A nanobody against an archaeal nitroreductase domain-containing protein

The starting design was a 117-residue nanobody, modelled with its CDR loops and part of its framework against a largely helical patch of an archaeal nitroreductase domain-containing protein. All structures were computed, and each effect described here rests on a model's assessment of the predicted interface rather than on measurement.

Target sequence: MILKVPSFLKKMCKQEIDTLLEIQNFTPFFKNKPISKEDVGYILNSVKFGIKRESQEPLSFVFIENQDIKELLKNKYQQNLFVTAPVVICVLGSFAPKTEKLTLEKKQQYLWFQVGSAITNMCLAAANINLGFWFEEYTSEFDNIKKLIGADVNNYYLVGFCFIGEPELKNLKPRTLKDPSIFFDRFNNKERKNKGTYFTT

Starting nanobody sequence: QVQLVESGGGLVQSGDSLRLSCTASGRPVSILVMGWYRQAPGKRRELVADINIEGRIFYADSVKGRFTISRDNTKDTVYLQMNSLKPEDTAVYYCNAFDPKLFEDYWGKGTQVTVSS

Residues are numbered sequentially along each chain, without an antibody numbering scheme. In the binder's CDR3, F103 lay against target L72, K76, N144, I145 and L148, and F98 against N144, K147 and L148. Binder N96 formed a hydrogen bond to target K147, and binder D105 formed one to N144. In CDR1, V33 rested against K147, while F58 in CDR2 covered the target's loop residues A151 and D152. From the framework, Y37 hydrogen-bonded to target D143 and K147, and L47 met V153 and N154, making a backbone hydrogen bond to the latter.

The first round made the substitution D105E in CDR3, which was expected to enhance affinity greatly. Glutamate kept the hydrogen bond to target N144, while binder L47 lost its packing against N154. The extra methylene may let the carboxylate reach its partner more comfortably, although the contacts alone did not explain so large a gain. This variant became the parent sequence, the best design so far and the basis for further substitutions.

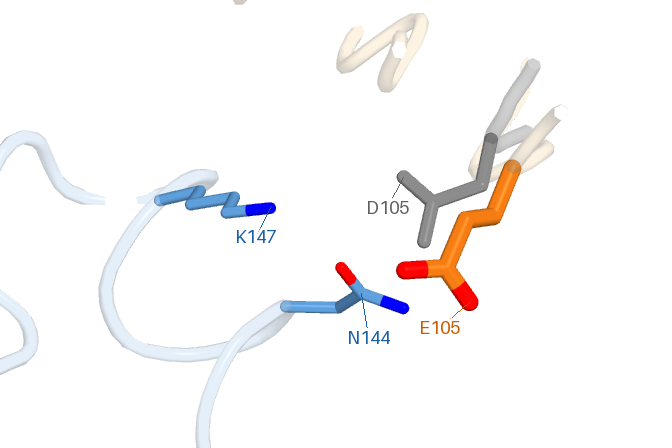
D105E beside target N144 and K147, with the old side chain in gray, the new one in orange and target residues in blue. Throughout, dashed lines are the polar contacts of just the one model drawn; the description keeps to bonds found in a majority of the models.

F58V, in CDR2, was computed to be strongly unfavorable. Phenylalanine had covered target A151 and D152, whereas the valine variant could not be placed reliably on the target. A short, branched side chain probably could not replace the broad face of the ring, and F58 stayed.

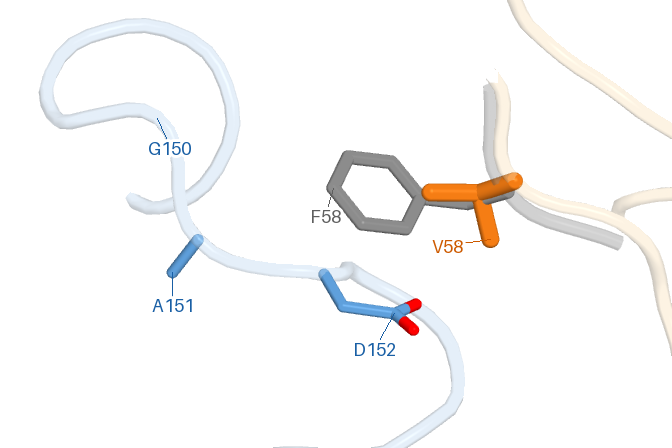
F58V with target G150, A151 and D152.

With F103L in CDR3, the nanobody was expected to be a much weaker binder. The ring had touched target L72, K76, E141, N144, I145 and L148, and without it the model found no dependable arrangement of the complex. Leucine is also hydrophobic, so the rejection of this variant suggested that size and shape mattered too.

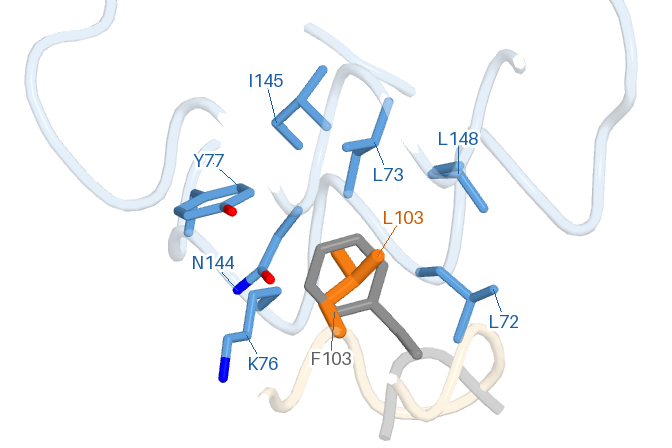
F103L with target L72, L73, K76, Y77, N144, I145 and L148.

The CDR2 substitution D50Q left predicted affinity essentially unchanged. Both side chains only grazed target K147 and V153. Elsewhere, binder L47 regained contact with N154 and E105 formed a salt bridge with K147, but these additions brought no net benefit, and D50 was retained.

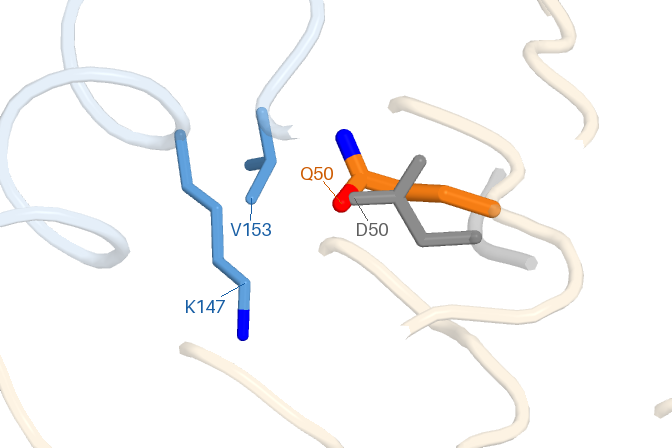
D50Q with target K147 and V153.

F58Y was expected to reduce affinity sharply. In place of the phenylalanine's contacts with target A151 and D152, the model gave no trustworthy binding geometry. Tyrosine adds only a hydroxyl, so aromatic character was apparently insufficient; the site may not accommodate the extra length or polarity. The parent sequence was kept.

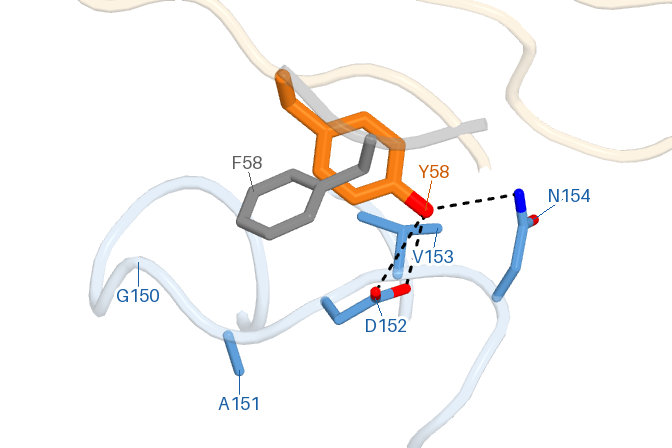
F58Y with target G150, A151, D152, V153 and N154.

The next round combined P28A in CDR1, F58N and the reversion E105D, and was computed to be highly unfavorable. P28 had made no consistent contact, F58 had covered target A151 and D152, and E105 had bonded to N144. The variant's position on the target was uncertain, and the loss could not be assigned to any single substitution. None was carried forward.

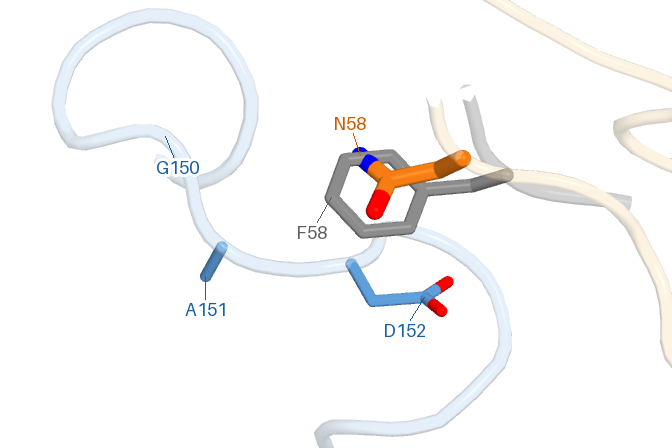
F58N with target G150, A151 and D152.

F98V, P100A and F103L, made together in CDR3, gave what was expected to be a far weaker binder. P100 had only brushed target L72 and L148, but the phenylalanines had covered the helical surface around N144 and L148. No reliable complex emerged, and the set was discarded. F103L had been heavily penalized alone, so this round revealed little about the other two substitutions.

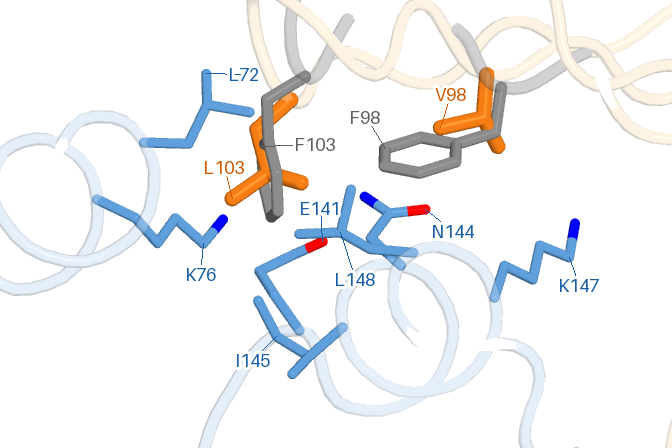
F103L and F98V with target L72, K76, E141, N144, I145, K147 and L148.

L102F, also in CDR3, was expected to enhance affinity. Leucine had made only glancing contact with target L72, and phenylalanine did the same, so the contacts offered no explanation. An effect on the shape of the loop next to F103 was one possibility. The substitution entered the parent sequence.

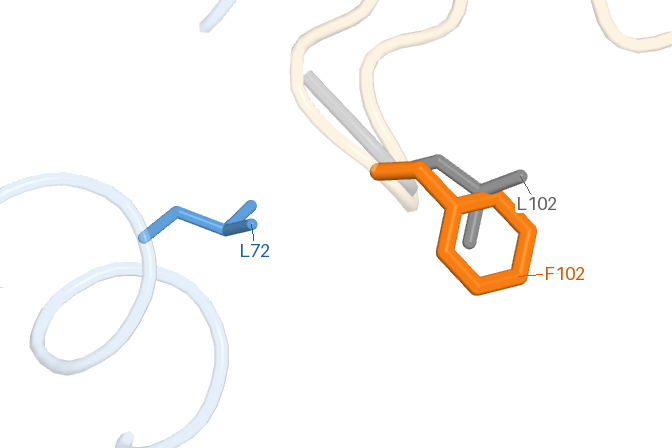
L102F with target L72.

Made alone, F58N was computed to be strongly unfavorable. In the current parent sequence F58 rested on target D152; asparagine instead lay against N154, and binder R56 gained a hydrogen bond to the backbone of G150. These contacts seemingly could not compensate for exchanging a large nonpolar ring for a small amide, and F58 remained.

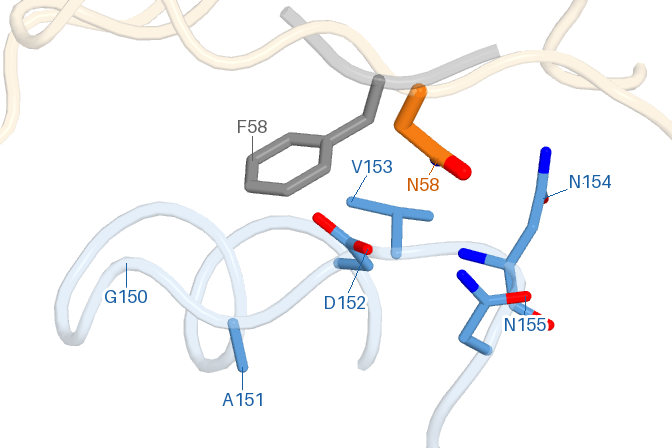
F58N with target G150, A151, D152, V153, N154 and N155.

A round combining I31V in CDR1 with N52F and I53P in CDR2 produced what was expected to be a stronger binder. Positions 31 and 53 had no persistent target contact before or after. N52 had scarcely reached target G150, whereas F52 settled against both K147 and G150, and binder R56 gained a hydrogen bond to the G150 backbone. A ring suits such a surface, since lysine offers a long aliphatic stem and glycine leaves the backbone accessible. The round did not separate the three contributions, however, and all were carried forward.

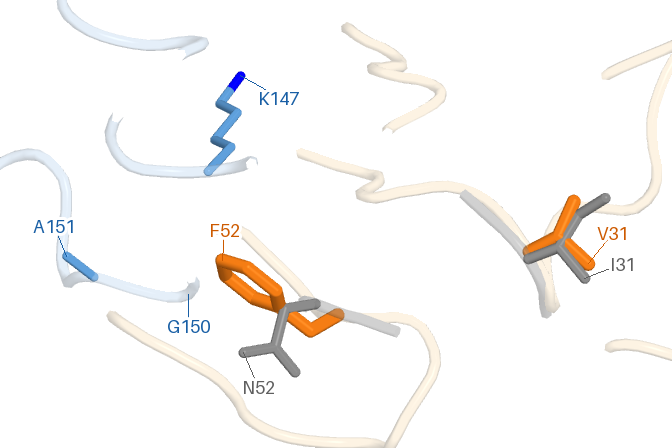
N52F and I31V with target K147, G150 and A151.

F58P was expected to reduce affinity substantially and was not adopted. Proline still touched target D152, and binder L47 gained contact with N154. Its small ring presumably covered less of the target loop than phenylalanine had, and it may also have strained the binder's backbone.

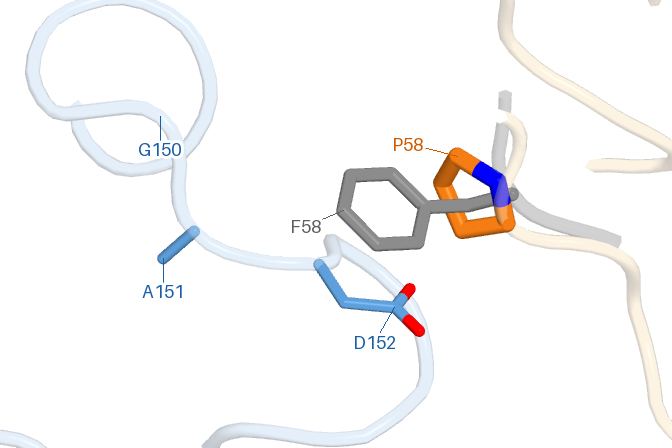
F58P with target G150, A151 and D152.

For F58I, the computed effect was very unfavorable. Isoleucine preserved both hydrophobicity and the contact with target D152, so the loss was not evident from the contacts. Together with the other replacements here, it suggested a need for the particular shape of an unsubstituted phenyl ring, which stayed in place.

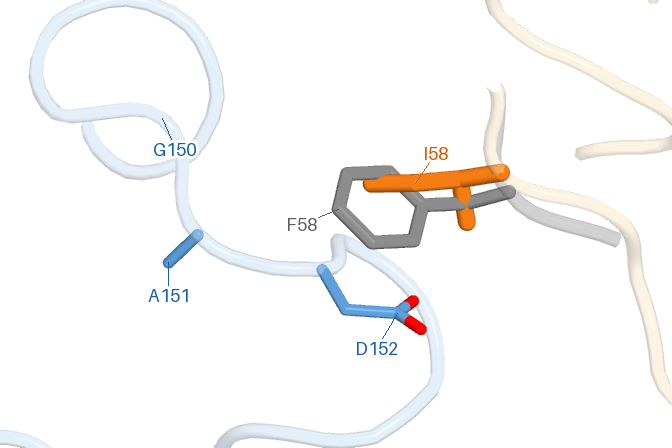
F58I with target G150, A151 and D152.

Y59Q, in CDR2, was computed to be about neutral. Tyrosine had been in marginal contact with target N154, and glutamine made no lasting contact. The position appeared to contribute little to the interface, and the parent sequence kept Y59.

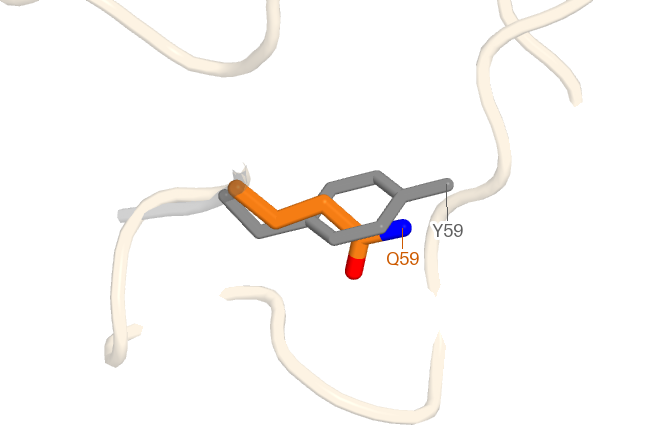
Y59Q, with no target residue near enough to be drawn.

The F103H variant was expected to be a much weaker binder. Phenylalanine's contacts, including those with target L72, I145 and L148, gave way to a complex that could not be modelled with confidence. Histidine is flat and aromatic but smaller and more polar. As with leucine, it probably filled this largely nonpolar site less well, and F103 was kept.

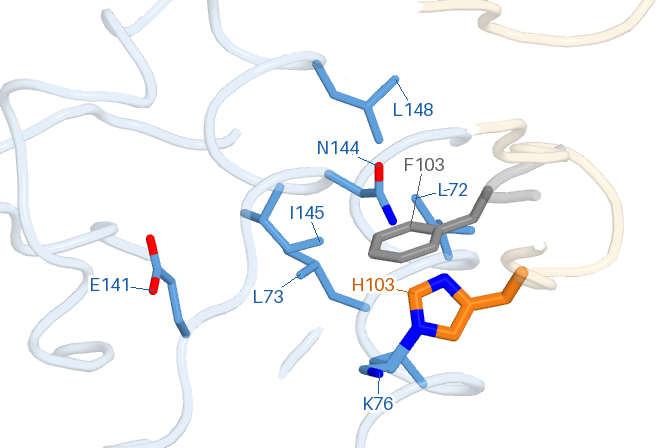
F103H with target L72, L73, K76, E141, N144, I145 and L148.

F52M was expected to reduce affinity markedly. Where the ring had lain against target K147 and G150, methionine only skimmed K147 and L148. Binder V33 and F98 lost their packing against K147, although L47 gained it, and R56 lost its hydrogen bond to G150. Binder D61 also came near the like-charged target D152. The rigid ring therefore seemed to support neighboring contacts in a way that a flexible chain could not, and F52 was retained.

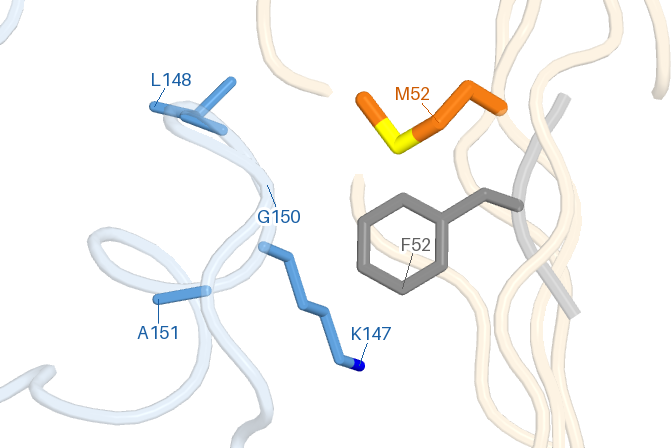
F52M with target K147, L148, G150 and A151.

The best design overall carried I31V, N52F, I53P, L102F and D105E. It was expected to be a much stronger binder than the starting nanobody, although its interface was predicted with only moderate confidence.

Final nanobody sequence: QVQLVESGGGLVQSGDSLRLSCTASGRPVSVLVMGWYRQAPGKRRELVADIFPEGRIFYADSVKGRFTISRDNTKDTVYLQMNSLKPEDTAVYYCNAFDPKFFEEYWGKGTQVTVSS

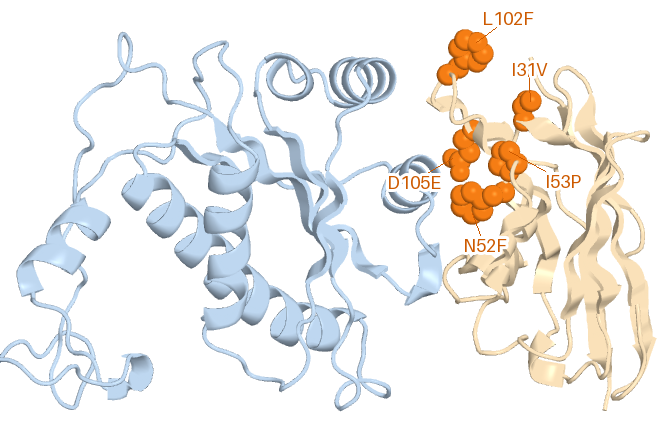
The final complex, with the target in pale blue, the binder in pale orange and side chains that differ from the start as orange spheres.

For this target, the predictions favored phenylalanine at three binder positions: 103 against the helical patch containing L72, I145 and L148, 58 against D152, and 52 across K147 and G150. They preferred glutamate to aspartate at 105, near target N144, and phenylalanine to leucine at the peripheral position 102. Binder V33, Y37, N96 and F98 surrounded target K147, while L47 and R56 held the stretch from G150 to N154, though none of these was tested alone. Positions 50 and 59 each tolerated glutamine. The substitutions to avoid were replacements of F52, F58 or F103, where every smaller, more flexible or more polar side chain tried, even tyrosine at 58, was computed to be strongly unfavorable.